Interviewer: The target is a RidA family protein, with this sequence: MSRITIITDGAPQPVGPYSQGIKAENLVFVSGQIALDPETGKLIDGDIKEQTQRALKNVESVLTAGNSSLDGAVKVTVYLSDIADFPIVNDVFGEFFSKQPPAREAVQVAGLPKGAKIEISAIGLARS

The starting minibinder is: DEEEEIERALAFASKEFGPDAKYEMLSVEEKDDEKSFLIKIIRPDGSFTIVLIPEDPVEEFFR

Structure prediction before any mutation:
């Protein structure tokens, strides 16, 4: 069994030894996304709502590049620097996942890269 | 031959990534006796993705 590396300019370029996404069989694995602007590579200067939207758009770009979509997402993991932000994150998720929401977990962590407020990783099902 | 190899890799990519895009071989790469295909996928809206596909799943697809 082999795996396919996904490379897209619709999401931030990797800054280390990892891939934006990997397609293995019909599953697309998306690296953890923080709210980096895909053109500049810099964290946006935004609140939790704005950072959640940007992170989800980055996740969506990688899923789409792998022939998946947000509707195809089956697992999402949310890392928060402050769990008190969860209700706002949950509202933004309602805007992005309207049909069959993915399995999800959310946890507070000690810190995130670049001082981000949120990091999101995902696994999606590619269209056959 | 070379042309047939390219056609098979592009056909496999079309199956994996969808028929409504254009597929362009950028290079055929070989490392440690393993061949891989660097393929550009151009969608109808003009956006593109690059994928690196190993030879093994292409061969399995055509067995």
């Amino acid at each position: 069994m082999s795996r396919i590396t996904i490379i897209t300019d619709g999401a931030p370029q990797p800054v280390g030894p990892y891939s934006q996404g990997i397609k293995a069989e019909n599953l697309v694995f998306v690296s953890g996304q923080i709210a980096l602007d895909p053109e500049t590579g810099k964290l946006i200067d935004g609140d939790i709502k704005e950072q959640t939207q940007r992170a989800l758009k980055n996740v969506e770009s990688v899923l789409t590049a792998g022939n998946s979509s947000l509707d195809g997402a089956v697992k999402v993991t949310v890392y928060l620097s402050d769990i008190a932000d969860f209700p706002i994150v949950n509202d933004v998720f309602g805007e992005f996942f309207s049909k069959q929401p993915p399995a999800r977990e959310a946890v507070q962590v000690a810190g995130l890269p670049k001082g981000a407020k949120i990091e999101i990783s995902a696994i999606g099902l590619a269209r056959s | 031959d070379e042309e047939e190899e390219i056609e098979r890799a592009l056909a496999f990519a079309s199956k994996e990534f969808g028929p409504d895009a254009k597929y362009e071989m950028l290079s055929v790469e070989e490392k440690d006796d393993e061949k891989s295909f660097l393929i550009k996928i151009i969608r109808p809206d003009g956006s593109f993705t690059i994928v690196l596909i190993p030879e093994d799943p292409v061969e399995e697809f055509f067995r």

Every structure and outcome here comes from a prediction model, and no binding has been measured.

The first design puts proline in place of Glu16, in the binder's first helix. Glu16 has no reliable contacts, since the starting binder has no settled position on the target. Does this undermine whatever predicted binding there is?

Designer: Yes, the prediction gets worse. The binder still finds no settled position, so contacts can't explain it, though proline may disrupt the helix. We keep the starting design.

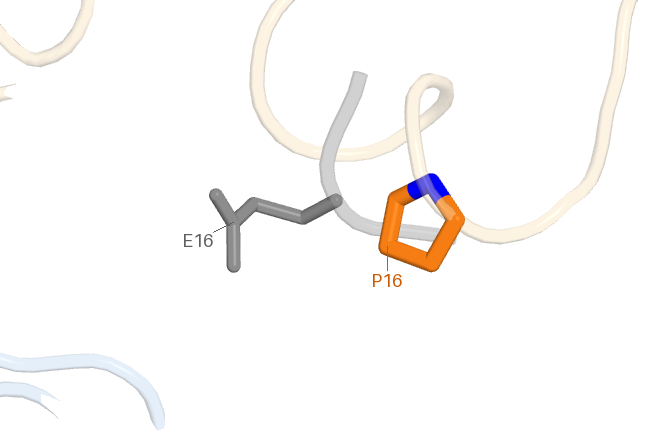
Proline in place of Glu16, with the old binder overlaid on the new pose, the old side chain gray and the new orange; target residues, blue in close-ups, are too distant to appear. Only one of the repeated predictions is pictured each time, with dashes for its possible hydrogen bonds; only those that persist from model to model count as bonds in the text.

Interviewer: Next come lysine in place of Phe48, on the binder's third strand, and glutamate in place of Asp56, in its second helix. Neither original has dependable contacts. Is this at least as good as the start?

Designer: Yes, it is predicted to surpass it, and both mutations stay. The binder now docks convincingly. Lys48 hydrogen-bonds with target Thr8 and Asp9, including a backbone-to-backbone bond to Asp9, while Glu56 grazes target Met1 and Ser2. Strand pairing probably anchors the pose, but neither mutation can take sole credit.

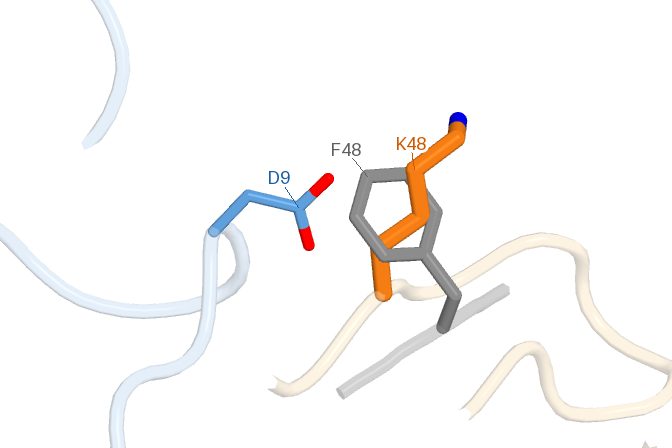
Lysine in place of Phe48, with target Asp9.

Interviewer: Now take aspartate in place of Glu16 and alanine in place of Glu56. Glu16 packs against target Lys23, forms a salt bridge with it, and makes hydrogen bonds involving backbone with target Lys23 and Asn67. Glu56 only brushes the target. Would this outcompete the best design so far?

Designer: No, it would plausibly lose by a wide margin. The predicted pose becomes unreliable. Aspartate may be too short for Glu16's interactions, although the alanine could contribute.

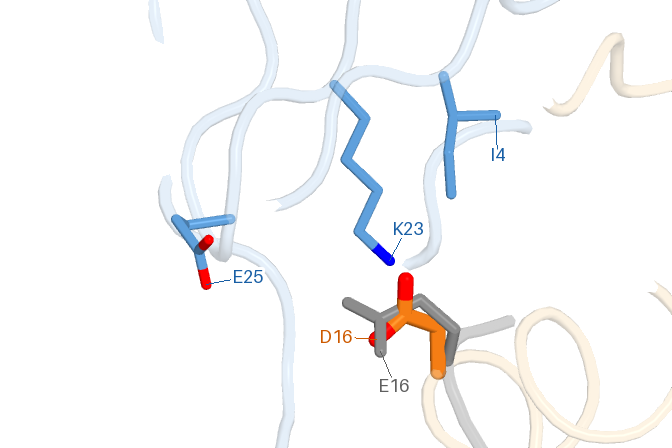
Aspartate in place of Glu16, with target Ile4, Lys23 and Glu25.

Interviewer: Val51, on the third strand, packs against target Ile4 and Ile6. Does the binder bind better with isoleucine in place of Val51?

Designer: No, the prediction is about the same. Ile51 touches the same pair, while Glu16 stops packing on target Lys23. The extra carbon seems to fit without helping, so valine stays.

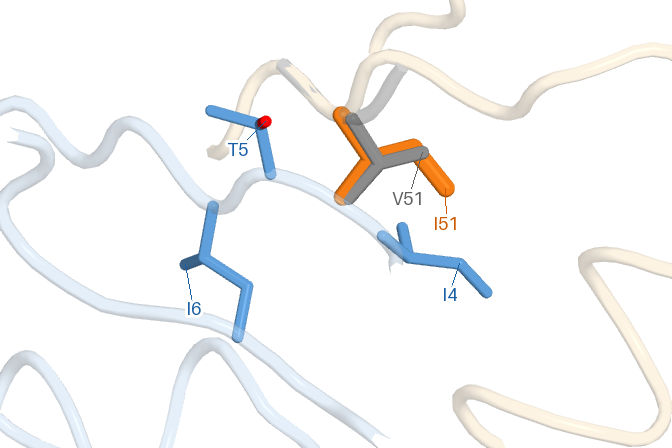
Isoleucine in place of Val51, with target Ile4, Thr5 and Ile6.

Interviewer: Lys15, in the first helix, just brushes target Ser128. What would you expect arginine in place of Lys15 to do to binding strength?

Designer: Probably nothing. Arg15 makes no lasting contact, and Glu16 again loses its packing on target Lys23. Position 15 looks peripheral, and we keep lysine.

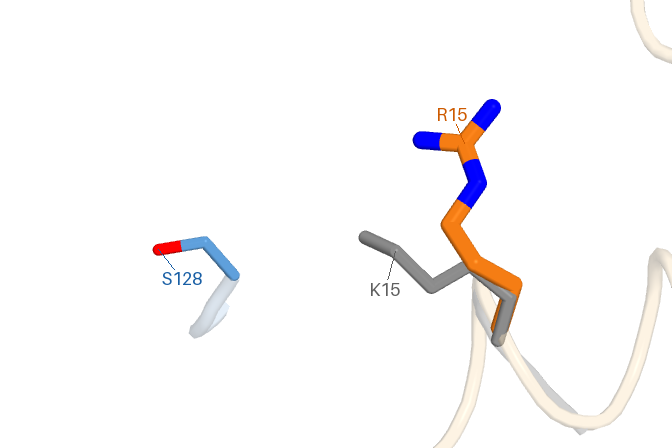
Arginine in place of Lys15, with target Ser128.

Interviewer: With tyrosine in place of Glu16, the partner of target Lys23 and Asn67, does the binder become less sticky?

Designer: Yes, far less in the prediction, and it no longer docks reliably. This single mutation shows that the position matters. Tyrosine is bulky and uncharged, so it probably fits poorly and cannot replace the salt bridge.

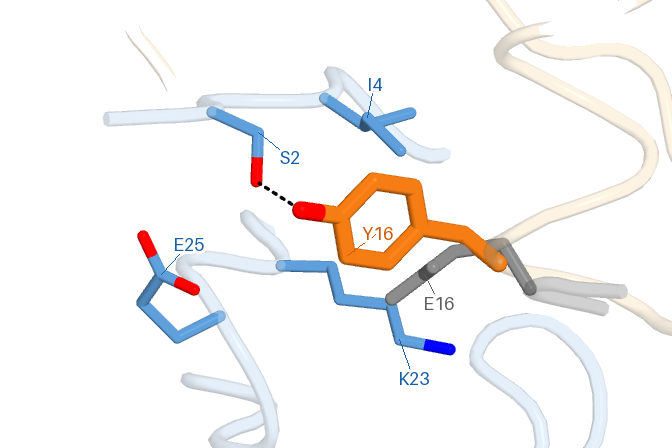
Tyrosine in place of Glu16, with target Ser2, Ile4, Lys23 and Glu25.

Interviewer: On the third strand, Thr49 packs against target Ala65, and Ile50 pairs its backbone with target Ile7. Do methionine in place of Thr49 and phenylalanine in place of Ile50 undermine the best design so far?

Designer: Yes, severely, with no trustworthy pose predicted. Both replace beta-branched residues, which favor strands, with larger ones that may crowd the pairing. I can't separate their effects.

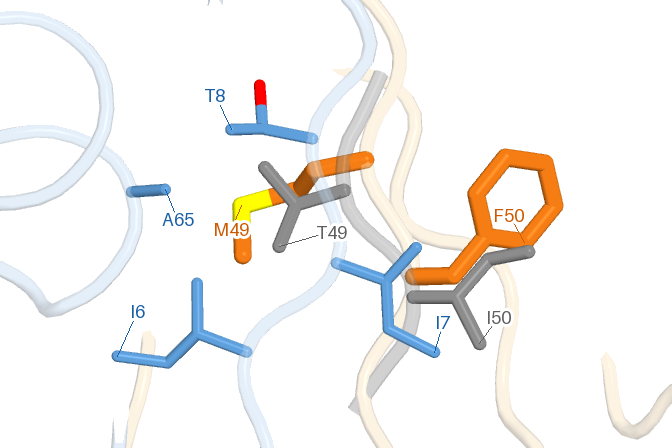
Methionine in place of Thr49 and phenylalanine in place of Ile50, with target Ile6, Ile7, Thr8 and Ala65.

Interviewer: I need a binder at least as good as the best design so far. Does valine in place of Ile50, the backbone partner of target Ile7, clear that bar?

Designer: Yes, it is predicted to match it. The backbone bond survives, presumably because valine suits a strand just as well. With nothing gained, isoleucine stays.

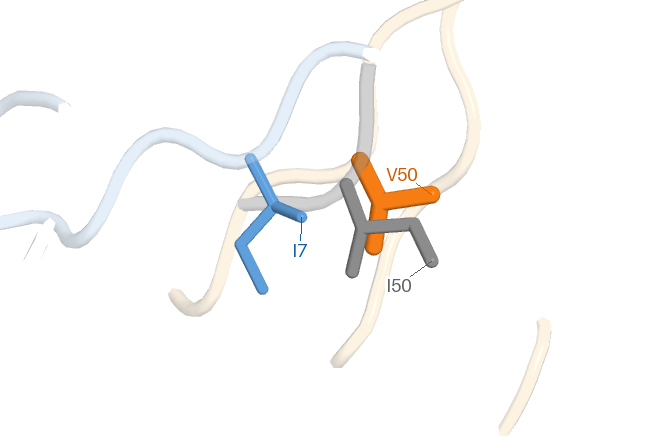
Valine in place of Ile50, with target Ile7.

Interviewer: Phe17, in the first helix, packs against target Ile4, Lys23 and Gly66. Would a design with arginine in place of Phe17 outcompete the best design so far?

Designer: No, it would plausibly lose badly. The model can no longer place the binder with confidence. The ring likely fills a largely nonpolar patch, where arginine would bury a positive charge beside target Lys23.

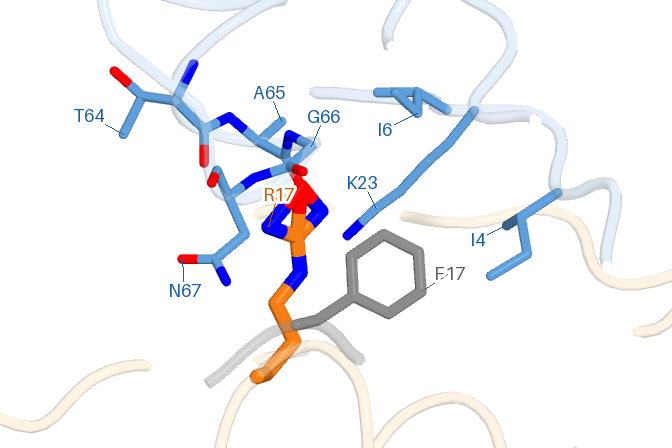
Arginine in place of Phe17, with target residues including Ile4, Ile6, Lys23 and Gly66.

Interviewer: Pro57, in the second helix, rests against target Ser2. Does the binder bind better with leucine in place of Pro57?

Designer: Yes, it is predicted to bind far better, and leucine is carried forward. Leu57 reaches target Ile4 as well as Ser2. That serine also gains packing from binder Pro54 and a hydrogen bond from Glu56. The longer hydrophobic side chain probably covers Ile4 and helps seat this end of the binder.

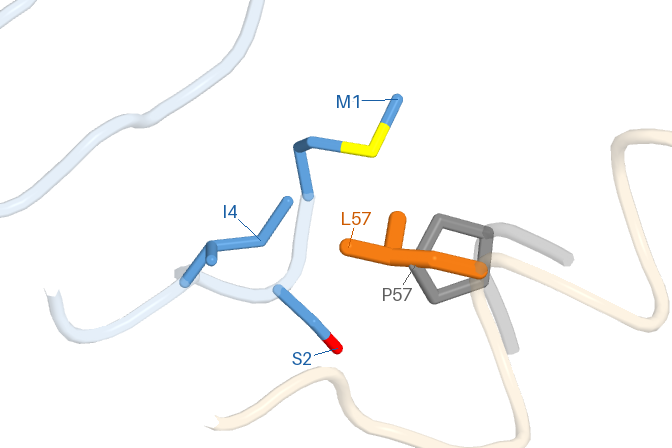
Leucine in place of Pro57, with target Met1, Ser2 and Ile4.

Interviewer: Gly18, in a binder loop, lightly touches target Asn67. What would you expect from asparagine in place of Gly18?

Designer: Probably weaker binding. Asn18 also just grazes target Asn67. Thr49 gains packing on target Thr8, but Phe17 loses target Ile6, and binder Arg43 loses its packing and hydrogen bond with target Ala65. Glycine may allow a turn that positions those residues, so it stays.

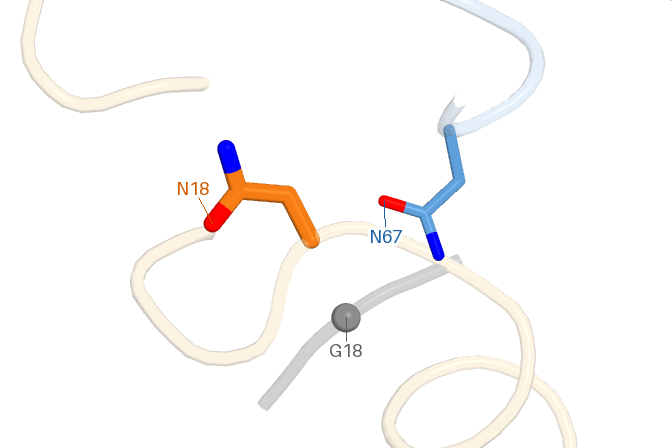
Asparagine in place of Gly18, with target Asn67.

Interviewer: Leu57 lies against target Ser2 and Ile4. With glutamine in place of Leu57, is the binder less sticky?

Designer: Yes, much less, according to the model. Gln57 hydrogen-bonds to target Ser2 and the backbone of target Met1, but no longer reaches Ile4. Pro54 stops packing on target Ser2 and Arg3, and Glu16 on target Lys23. The new polar bonds apparently cannot replace hydrophobic cover for Ile4.

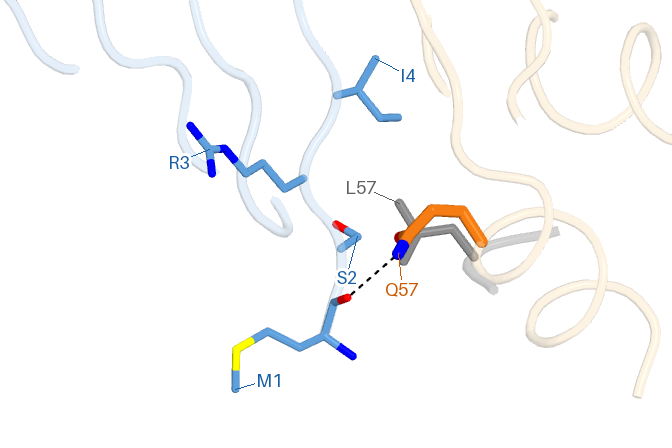
Glutamine in place of Leu57, with target Met1, Ser2, Arg3 and Ile4.

Interviewer: Does phenylalanine in place of Val51, against target Ile4 and Ile6, undermine the best design so far?

Designer: Yes, the predicted loss is large. Phe51 touches both isoleucines and Thr49 picks up target Thr8, but Glu16 loses a hydrogen bond to target Lys23, and Phe17 comes off target Ile6. Since isoleucine was tolerated, the ring may be too bulky, nudging the first helix aside.

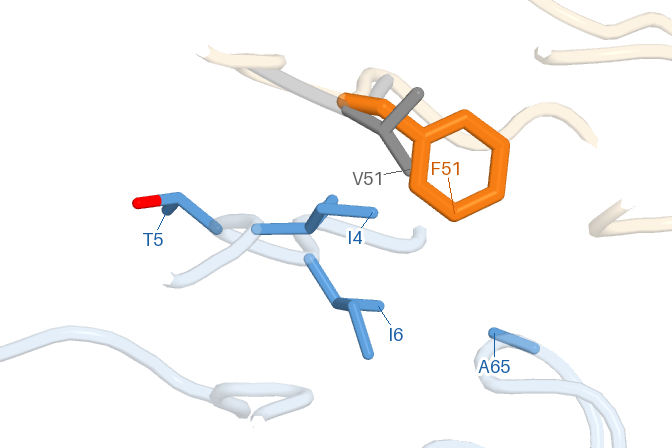
Phenylalanine in place of Val51, with target Ile4, Thr5, Ile6 and Ala65.

Interviewer: Consider methionine in place of Glu16 and aspartate in place of Pro54. Glu16 has its salt bridge to target Lys23, and Pro54, on the third strand, packs against target Ser2 and Arg3. Does this at least equal the best design so far?

Designer: No, it is predicted to fall far short. Met16 keeps the hydrogen bonds involving backbone with target Lys23 and Asn67, but loses the salt bridge and packing. Asp54 has no stable contact, and Glu56 loses its bond to target Ser2. Either mutation could be responsible, or both.

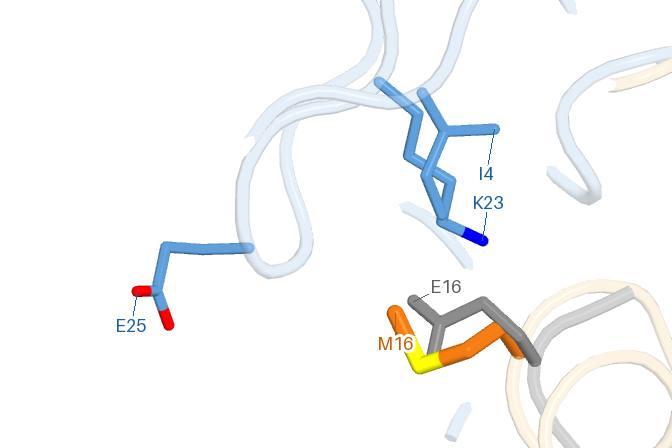
Methionine in place of Glu16, with target Ile4, Lys23 and Glu25.

Interviewer: Leu52, on the third strand, pairs its backbone with target Thr5. Would a design with isoleucine in place of Leu52 outcompete the best design so far?

Designer: Yes, plausibly it would, and isoleucine is carried forward. In the model, Ile52 keeps the backbone bond and also packs against Thr5. Thr49 gains packing on target Thr8, though Phe17 loses target Ile6. Beta branching likely steadies the strand and brings the side chain closer to the threonine.

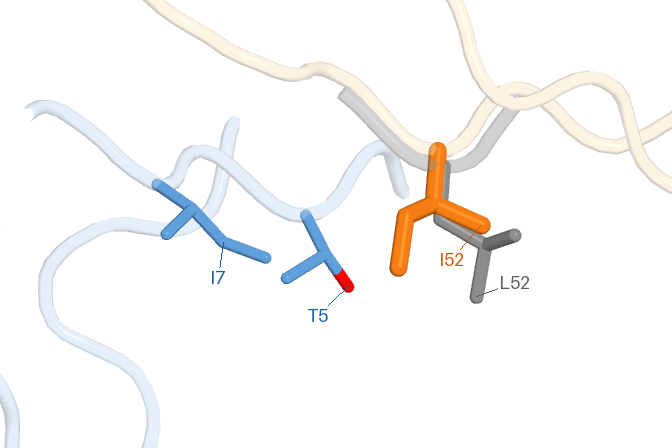
Isoleucine in place of Leu52, with target Thr5 and Ile7.

Interviewer: Ile52 holds target Thr5, while Glu56 packs against and hydrogen-bonds to target Ser2. Is binding better with aspartate in place of Ile52 and aspartate in place of Glu56?

Designer: No, it is predicted to be worse. Asp52 keeps only the backbone bond, and Asp56 hardly reaches Ser2. Phe17 and Val51 regain target Ile6, which doesn't compensate. Aspartate's poor fit to strands may matter, but this pair alone can't assign the loss.

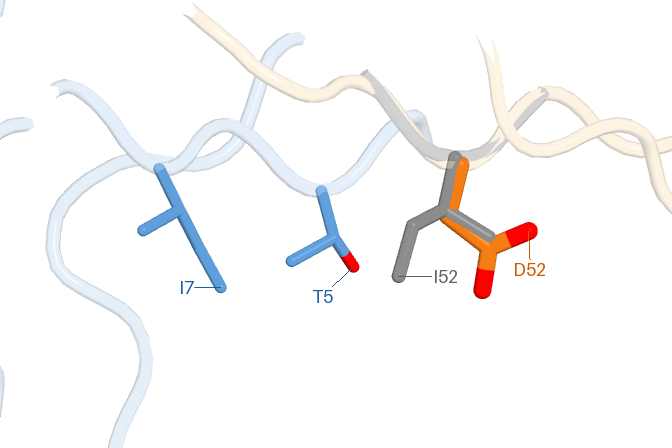
Aspartate in place of Ile52, with target Thr5 and Ile7.

Interviewer: What would you expect arginine in place of Ile52, which both pairs with and packs on target Thr5, to do to binding?

Designer: Probably weaken it. The backbone bond persists and Phe17 regains target Ile6, but the packing on Thr5 disappears. Of the residues tried here, only isoleucine provides that packing, which may explain its advantage.

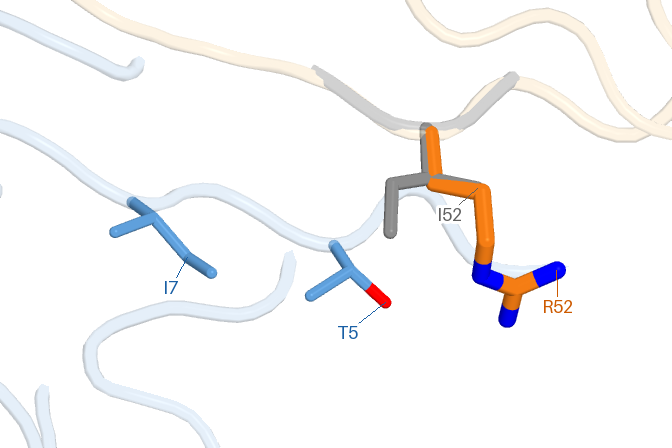
Arginine in place of Ile52, with target Thr5 and Ile7.

Interviewer: With just aspartate in place of Glu56, which hydrogen-bonds to target Ser2, does the binder become less sticky?

Designer: No, it is predicted to be about equally sticky, and we keep glutamate. Asp56 merely skims Ser2, so that bond seems dispensable. This points to Asp52 as the main cause of the loss when both aspartates were present.

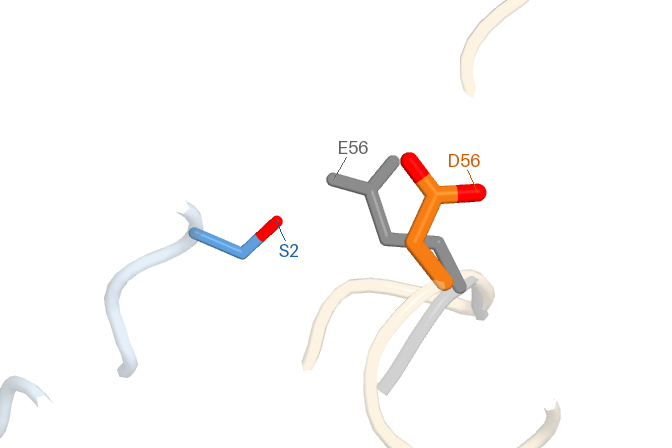
Aspartate in place of Glu56, with target Ser2.

Interviewer: Val51 currently packs against target Ile4. Does threonine in place of Val51 undermine the best design so far?

Designer: Yes, the predicted drop is large. Thr51 still touches Ile4 and Phe17 regains target Ile6, so the contacts don't explain it. Threonine has nearly valine's shape, which suggests a cost for burying its hydroxyl among hydrophobic groups.

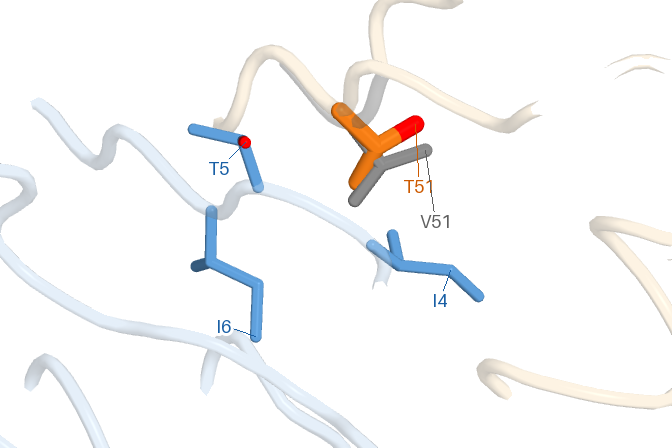
Threonine in place of Val51, with target Ile4, Thr5 and Ile6.

Interviewer: Which design is best overall?

Designer: The one carrying Lys48, Ile52, Glu56 and Leu57. It has a confident modelled interface and is predicted to bind far better than the start. Its sequence is: DEEEEIERALAFASKEFGPDAKYEMLSVEEKDDEKSFLIKIIRPDGSKTIVIIPEELVEEFFR

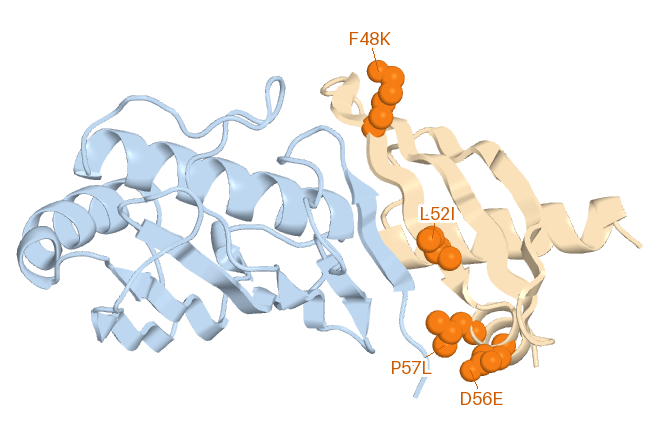
The final complex, with the target pale blue, the binder pale orange and side chains that differ from the start as orange spheres.

Interviewer: What does this target want from a binder?

Designer: The predictions favor a strand that pairs with the target's backbone, with binder positions 48, 50 and 52 meeting target Asp9, Ile7 and Thr5. Beta-branched residues suit it: isoleucine or valine at 50, isoleucine at 52, and the existing Thr49 against target Thr8 and Ala65.

They also favor hydrophobic cover for target Ile4, supplied by binder Phe12, Phe17, Val51, Ile53 and Leu57, although Phe12 and Ile53 were never varied. Position 51 does best with valine or isoleucine, and 57 with leucine.

Around that core, the favored design has Glu16 forming a salt bridge with target Lys23, glycine at 18, Arg43 hydrogen-bonding to the backbone of target Thr64 and Ala65, and Pro54 against target Ser2 and Arg3. Positions 15 and 56 tolerate conservative mutations.

The predictions argue against polar side chains at 17, 51 or 57, an aromatic ring at 51, charge at 52 and giving up glutamate at 16. Extra hydrogen bonds at the edge appear to be a poor trade for hydrophobic packing on target Ile4.